Student: What surface does this nanobody cover on its target, an RNase III domain-containing protein from Cyanophyceae?

Target: MTLEEHLGYFFFDKQLLRQALTTPAYALEQQQQGQTCADQQSYALLGAALFTTVLSELLIRMGYDTQESITEARKPLETEATLAKIAEDIGVSYVMKLDTTAKQNRDPNSALLAATLTALVGAIYFDGGFRETREVIRRLYRAAFPEDL

Starting nanobody: DVQLVESGGGLVQAGGSLRLSCAASGFTISRYPMYWGRQAPGKGREWVSGIFPGFDATAYASSVKGRFTISRDNAKNTLYLQMNNLKPEDTALYYCVKLSGRKSGSRRGFRNFKYWGQGTQVTVSS

Predicted starting complex, target first:
Amino acid sequence: MTLEEHLGYFFFDKQLLRQALTTPAYALEQQQQGQTCADQQSYALLGAALFTTVLSELLIRMGYDTQESITEARKPLETEATLAKIAEDIGVSYVMKLDTTAKQNRDPNSALLAATLTALVGAIYFDGGFRETREVIRRLYRAAFPEDL
Amino acid sequence: DVQLVESGGGLVQAGGSLRLSCAASGFTISRYPMYWGRQAPGKGREWVSGIFPGFDATAYASSVKGRFTISRDNAKNTLYLQMNNLKPEDTALYYCVKLSGRKSGSRRGFRNFKYWGQGTQVTVSS
């Protein structure tokens, strides 16, 4: 199953997908070789906000109705460990663009996995808009929420 | 039909421990988010702790974090709240809540369903 099949989203602009998969260390290696190469970091910033927005919506729809309950319930869903686990389950590690050192280790750390998943969400927003992004996030968290929320 | 039956409450001195149980029937607890709530006399309902299916995801109100532990036993279809270092402020009726989505044929508008147990009384003496 391809990454796009796991996401349930197929990019119109594959350059956005490639940028979301490009780690900062890989981009630095390319730039040191004289290549222009944009990395995932700006997409990850946007994706983090999108996770917070959509997870808060899902919690409110479930019946969480105070600021504390929504905030505290969202936190364990947004941890690096949770995001890295989701990223591993959908095969992000197989398609990331890693620098030479990380490629030799063959095991990207959980921070890189989480950042890459987050960047993919940001890229989906640029390519497909909020509705598509919301549905992807719902799919990524389907194990934690009732199917019809 | 969904039923939630709480037990394990009682009178305990400050600093003591209790374990609450919520026996569920009519659904499989491992598939739904659930939480414990409490209501002190003359106070509104307070969310205490929640658990999500999937992921290692539990959450706690700041007033109980570090003292209370939520868990579930899927084989017994039972939710638990282990309460340690109890304080008089923890005196309340404790109840479990099943959170559920809508049935698929009703996608219009924002809706949620909660199923409640009758509660179990916890009284912490000073």

Tutor: It covers a largely nonpolar patch of helices and adjoining loops, with charged residues around the rim. All structures and outcomes here are computed estimates, and none has been measured. Numbering runs sequentially along each chain, without an antibody scheme. Substitutions are always in the binder, and each trial is compared with the parent sequence, the best design so far.

Student: The first trial combines P53E and G101N. In CDR2, P53 rests on target A144, while G101 in CDR3 grazes target P146, D148 and L149. What happens?

Tutor: The pair underperforms in silico. Both new residues make only faint contact, and binder F110 and N112 lose some packing. Glutamate may suit the nonpolar alanine surface poorly, though either substitution could be responsible.

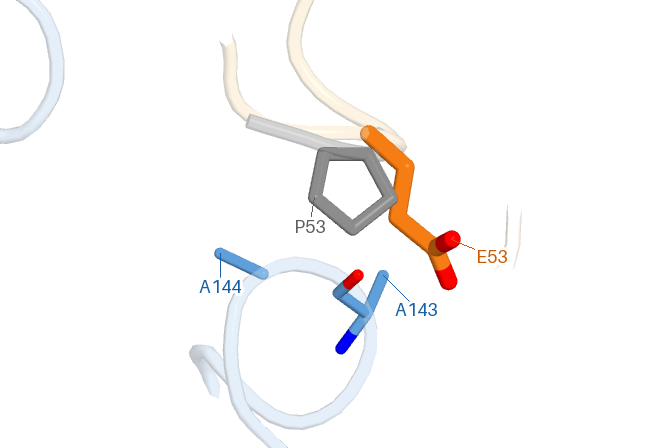
P53E beside target A143 and A144, with the old side chain gray, the new one orange and target residues blue. Only one of the repeated predictions is pictured each time, with dashes for its possible hydrogen bonds; the description keeps to bonds found in a majority of the models.

Student: And R31K with F110G? R31 in CDR1 has no lasting contact, and F110 in CDR3 lies against target I60 and R61.

Tutor: This outperforms the parent sequence in silico, so both carry forward. K31 stays off the target, and G110 merely brushes R61. Lost packing cannot explain the gain, although glycine might let the loop settle more comfortably.

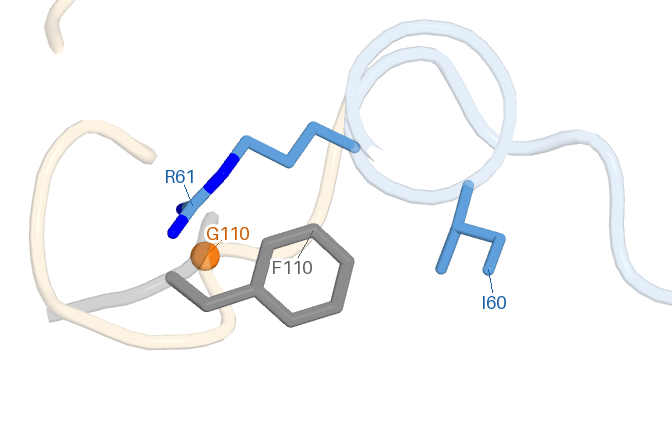
F110G with target I60 and R61.

Student: What about F52V and L99F? F52 sits among target L59, Y64, A73, L77 and A144, and L99 meets target M62 and Y64.

Tutor: Together they are expected to hurt. V52 keeps only A144, while F99 adds target G63 to the leucine's contacts. Valine is probably too short to fill the hydrophobic pocket, but its effect is not isolated.

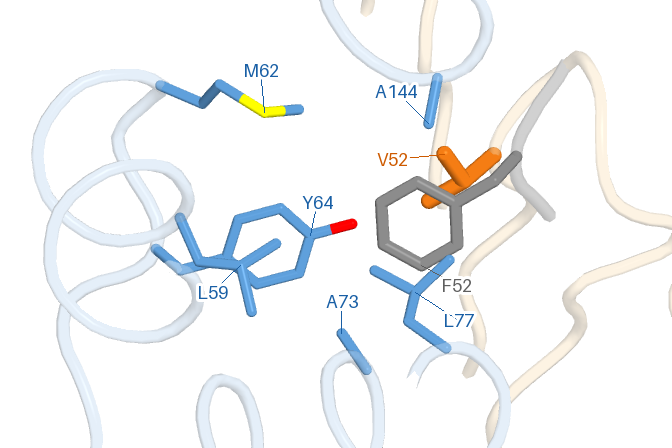
F52V amid target L59, M62, Y64, A73, L77 and A144.

Student: Suppose we take P53G and A57G, where P53 touches target A144 and A57 touches target P76?

Tutor: The design underperforms by a wide margin in silico. Both contacts fade. Two glycines remove nonpolar surface and probably make CDR2 floppier, raising the cost of holding its binding shape.

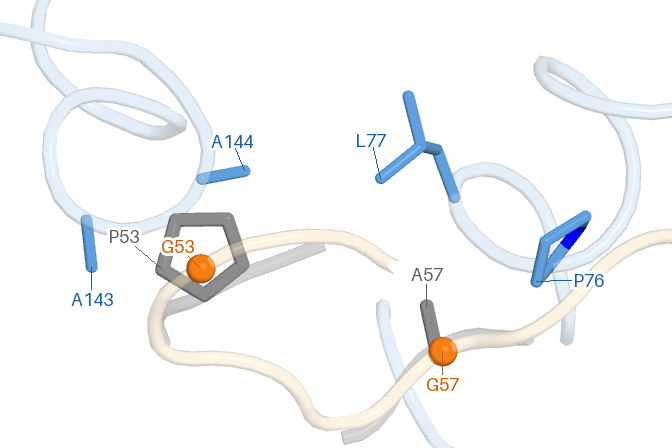
P53G and A57G near target P76, L77, A143 and A144.

Student: G54 only skims target A143. How does G54I fare alone?

Tutor: It is expected to hurt. I54 reaches target I86 and A144, but neighboring binder F55 loses target Y141 and A144 while gaining K85. The branched side chain appears to push F55 out of its seat.

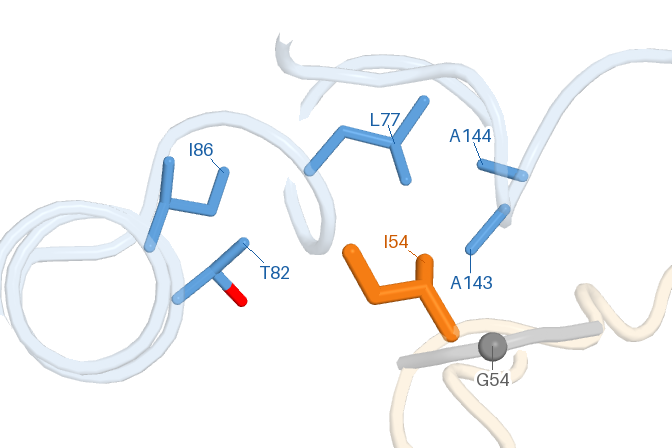
G54I with target L77, T82, I86, A143 and A144.

Student: Next come P33S and N112H. P33 contacts target M62 and P146, and N112 lightly touches target R61, M62 and G63.

Tutor: The prediction is essentially level, and the parent sequence stays. S33 keeps M62 and trades P146 for a hydrogen bond to target Y64, perhaps an even exchange. H112 just grazes R61.

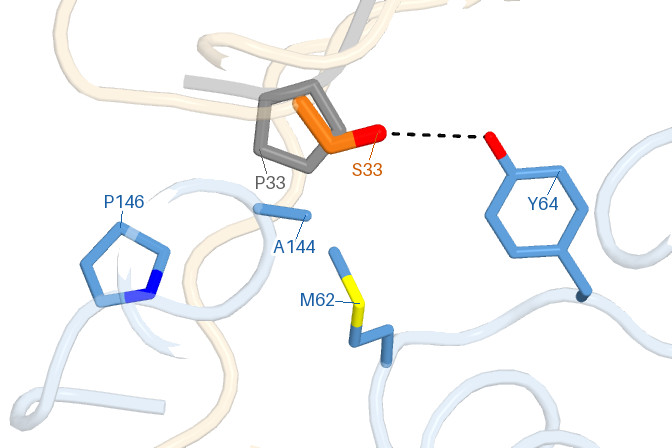
P33S near target M62, Y64, A144 and P146.

Student: What of A59I with R102Y? A59 lies against target E72 and P76, and R102 brushes target D148.

Tutor: They underperform in silico. I59 adds target A73. Y102 meets target L58, R61, R134 and R138, hydrogen bonds to R134, and forms backbone bonds with P146 and D148. However, binder W47 loses target Y64, and F52 loses L77 and A144. Gains at the rim seem to come at the center's expense.

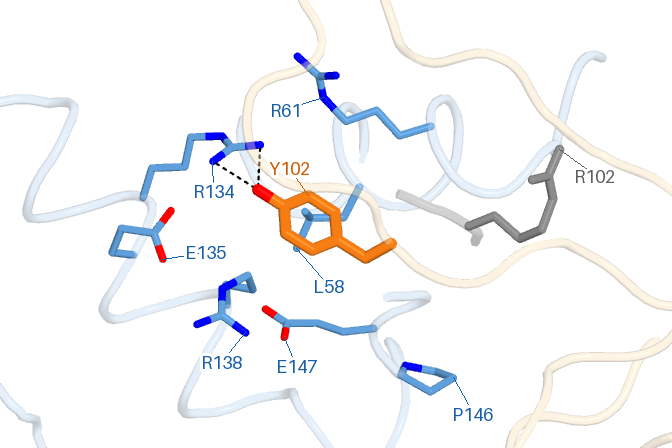
R102Y, with the old binder overlaid on the new pose, near target L58, R61, R134, E135, R138, P146 and E147.

Student: How about G101N with N112Y? G101 skims target D148 and L149, and N112 skims target R61, M62 and G63.

Tutor: There is no appreciable change in silico, so neither is kept. N101 settles against D148 and Y112 against L149. Contacts with this possibly mobile end of the target may be worth little.

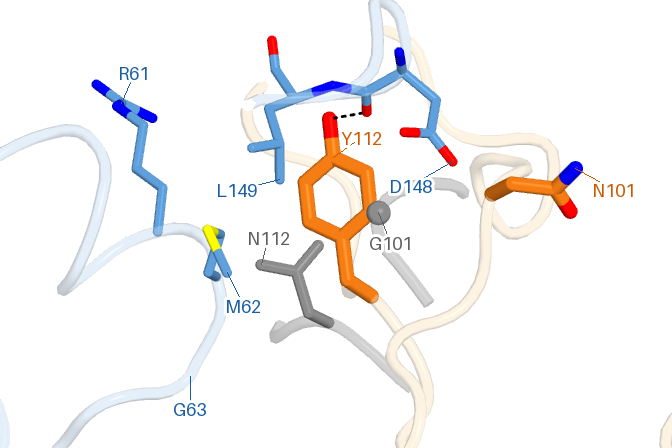
N112Y and G101N with target R61, M62, G63, D148 and L149.

Student: Back at G54, with its faint touch on target A143, what does G54A do?

Tutor: It is expected to help, and it joins the parent sequence. A54 nestles against target A143 and A144, although binder F52 loses A144. A methyl group seems to fill the gap without the crowding that isoleucine causes.

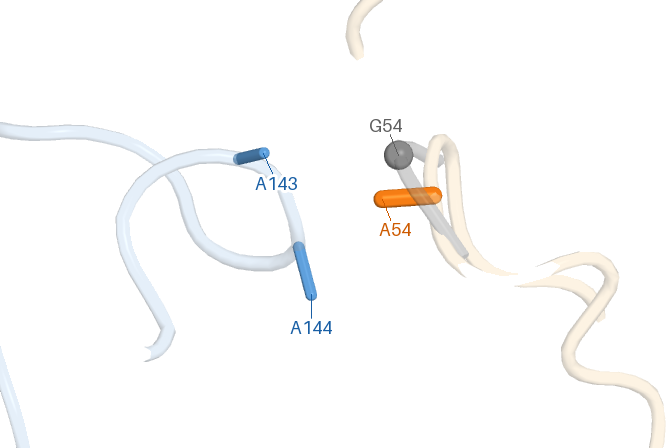
G54A beside target A143 and A144.

Student: Neither G109 nor R111 in CDR3 holds a steady contact. What follows from G109P and R111D?

Tutor: The design performs about as well as the parent sequence in silico, and neither is adopted. P109 reaches target I60, D111 stays clear of the target, and F52 regains A144. The added packing brings no evident net benefit.

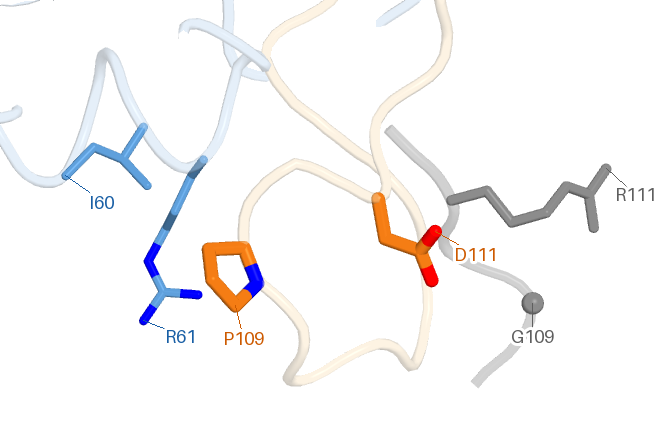
G109P and R111D, with the old binder overlaid on the new pose, near target I60 and R61.

Student: What if G109P comes with Y32S instead? G109 has no stable partner, and Y32 in CDR1 leans on target P146.

Tutor: That combination outperforms in silico, and both carry forward. S32 leaves the target, P109 meets I60, and binder G110 forms a backbone hydrogen bond with I60. F52 regains A144, while N112 loses a bond to the backbone of target R61. Proline may steady the loop, but its earlier pairing is neutral, so it cannot take sole credit.

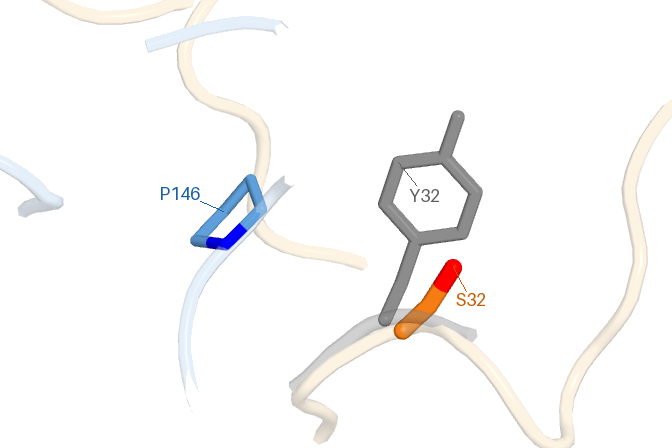
Y32S beside target P146.

Student: Now R111D with F113V? R111 at this point grazes target R61, and F113 has no persistent contact.

Tutor: These are expected to help, and both enter the parent sequence. Neither new residue holds a contact. Binder F52 gains target M62, and R102 bonds to the backbone of target D148 while nearing the like-charged R61. G110 loses its bond to I60. The benefit looks indirect, perhaps from a reshaped CDR3 or less positive charge near R61.

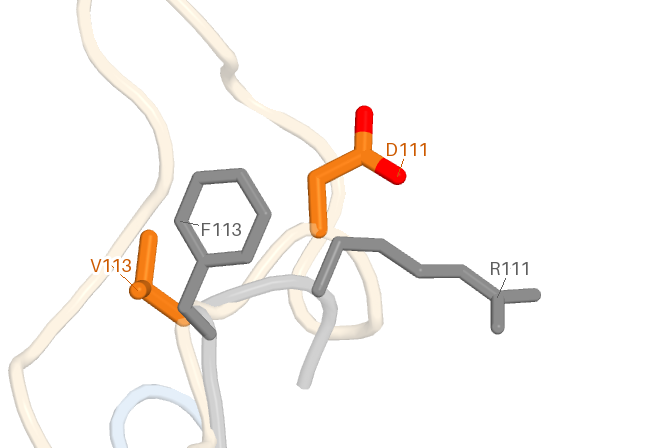
R111D and F113V, with no target residue close enough to draw.

Student: Consider A54G and G101Y. A54 sits on target A143 and A144, and G101 brushes target R61, P146 and L149.

Tutor: In silico, this underperforms. G54 retains only a trace of contact with A143. Y101 meets target L58, R61 and E147 and forms a backbone bond with D148. Binder K98 gains a salt bridge to D148, while R102 loses its bond there. Giving up the helpful methyl group plausibly contributes, and the new rim contacts do not rescue the design.

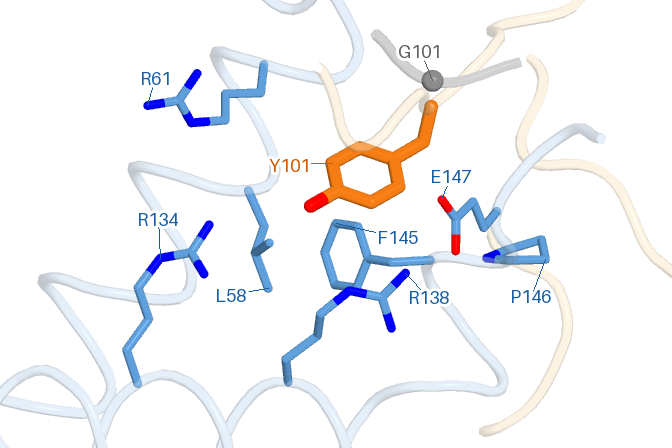
G101Y among target L58, R61, R134, R138, F145, P146 and E147.

Student: And P53I with T58D? P53 rests on target A144, while T58 hardly reaches target P76.

Tutor: They are expected to hurt badly. I53 shifts to target A143, and D58 remains marginal. Binder Y35 loses target Y64, F52 loses M62, and A54 loses A144. Proline may be holding CDR2 in shape, which fits all three replacements tried, though each has a partner substitution.

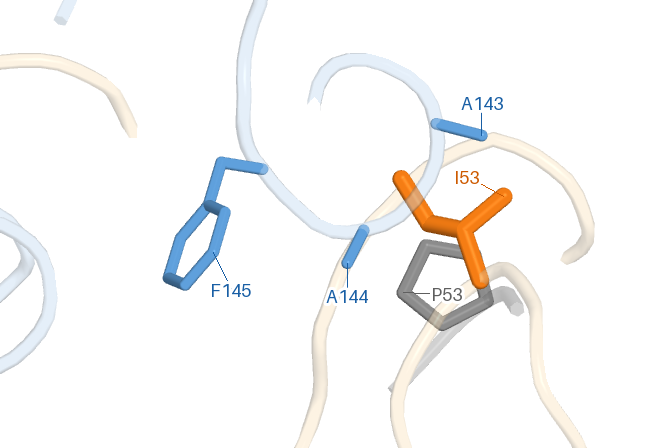
P53I near target A143, A144 and F145.

Student: What about T58N and G101R? T58 skims target P76, and G101 skims target R61, P146 and L149.

Tutor: The pair underperforms heavily in silico. N58 only grazes P76, and R101 only grazes target D148. Binder K114 gains a salt bridge to target D65, but F52 loses M62, A54 loses A144, and A59 loses E72. Both trials that replace T58 show large losses, so it may support CDR2, although neither isolates it.

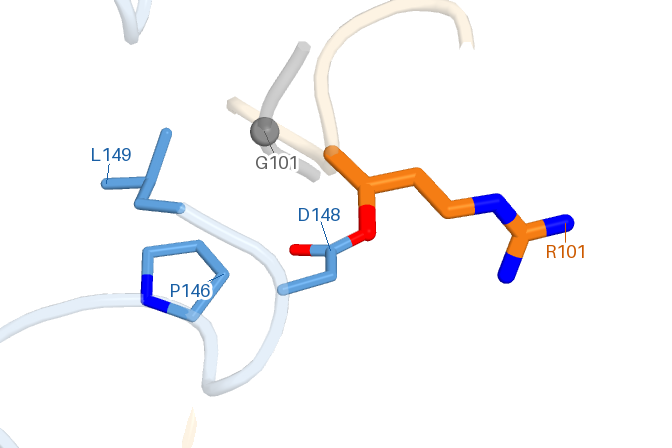
G101R with target P146, D148 and L149.

Student: How do M34Y and R102K fare? M34 lightly touches target Y64, and R102 bonds to the backbone of target D148 while lying near R61.

Tutor: They are expected to hurt. Y34 still only brushes Y64, and binder Y35 loses its packing there. K102 remains near R61 but lacks the hydrogen bond. Lysine may keep the repulsion without arginine's compensating bond, or the bulkier Y34 may disturb its neighbor.

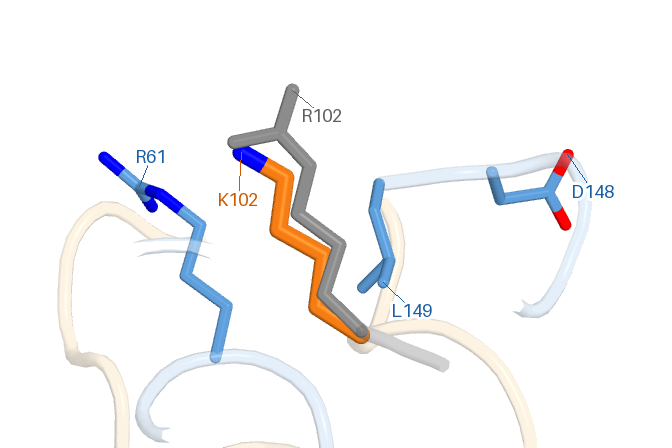
R102K near target R61, D148 and L149.

Student: N112 now lies against target M62. What does N112D do?

Tutor: It underperforms in silico. D112 has no stable contact, and a new salt bridge from binder K114 to target D65 does not compensate. Histidine and tyrosine appear tolerated in earlier pairs, so the likely trouble is a negative charge beside nonpolar M62.

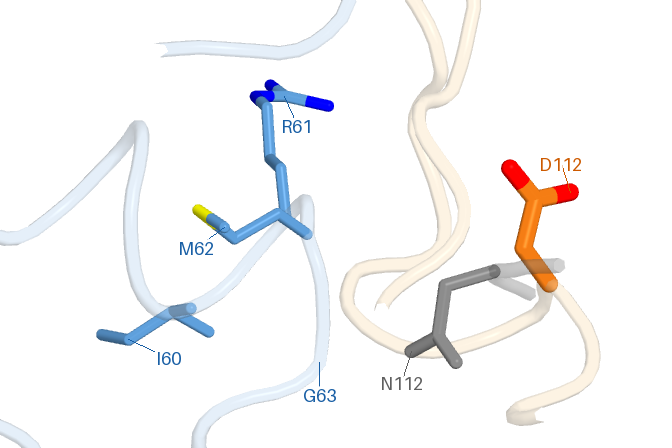
N112D with target I60, R61, M62 and G63.

Student: Which design comes out best overall?

Tutor: The one carrying R31K, Y32S, G54A, G109P, F110G, R111D and F113V. It far outperforms the starting nanobody in silico, and its interface is predicted with confidence.

Its sequence is: DVQLVESGGGLVQAGGSLRLSCAASGFTISKSPMYWGRQAPGKGREWVSGIFPAFDATAYASSVKGRFTISRDNAKNTLYLQMNNLKPEDTALYYCVKLSGRKSGSRRPGDNVKYWGQGTQVTVSS

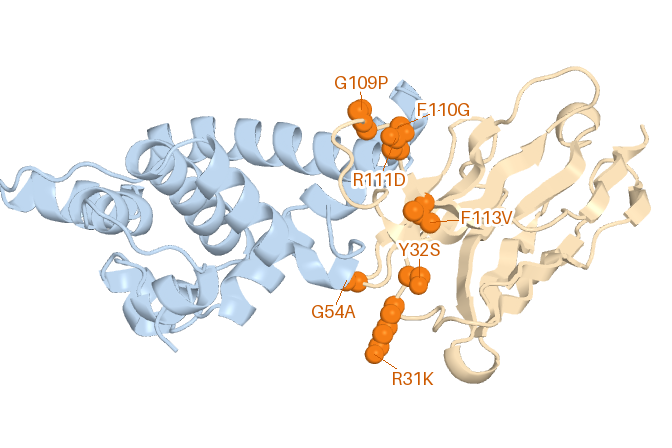
The whole final complex, with the target pale blue, the binder pale orange and side chains that differ from the start as orange spheres.

Student: So what does this target want from a binder?

Tutor: The predictions favor a snug hydrophobic center built on CDR2. Aromatic F52 fills the pocket formed by target L59, M62, A73, L77 and A144, while F55 covers T82, I86, Y141 and A144. Rigid P53 and small A54 fit the target's alanines, A57 and A59 lie against P76 and E72, and T58 seems worth keeping.

Around that center, binder P33, Y35 and L99 cover target M62 and Y64. Framework W47 meets Y64, S69 and E72, S62 hydrogen bonds to E68, and K65 forms a salt bridge with E72. These three framework residues are never varied, so their importance is inferred from contacts. In CDR3, the favored design has P109 on target I60, glycine at 110, arginine at 102 and an uncharged residue at 112.

The clearest things to avoid are a bulky branched residue at 54 and aspartate at 112. Paired trials also argue against shrinking F52, replacing P53, or adding rim contacts that loosen the hydrophobic center.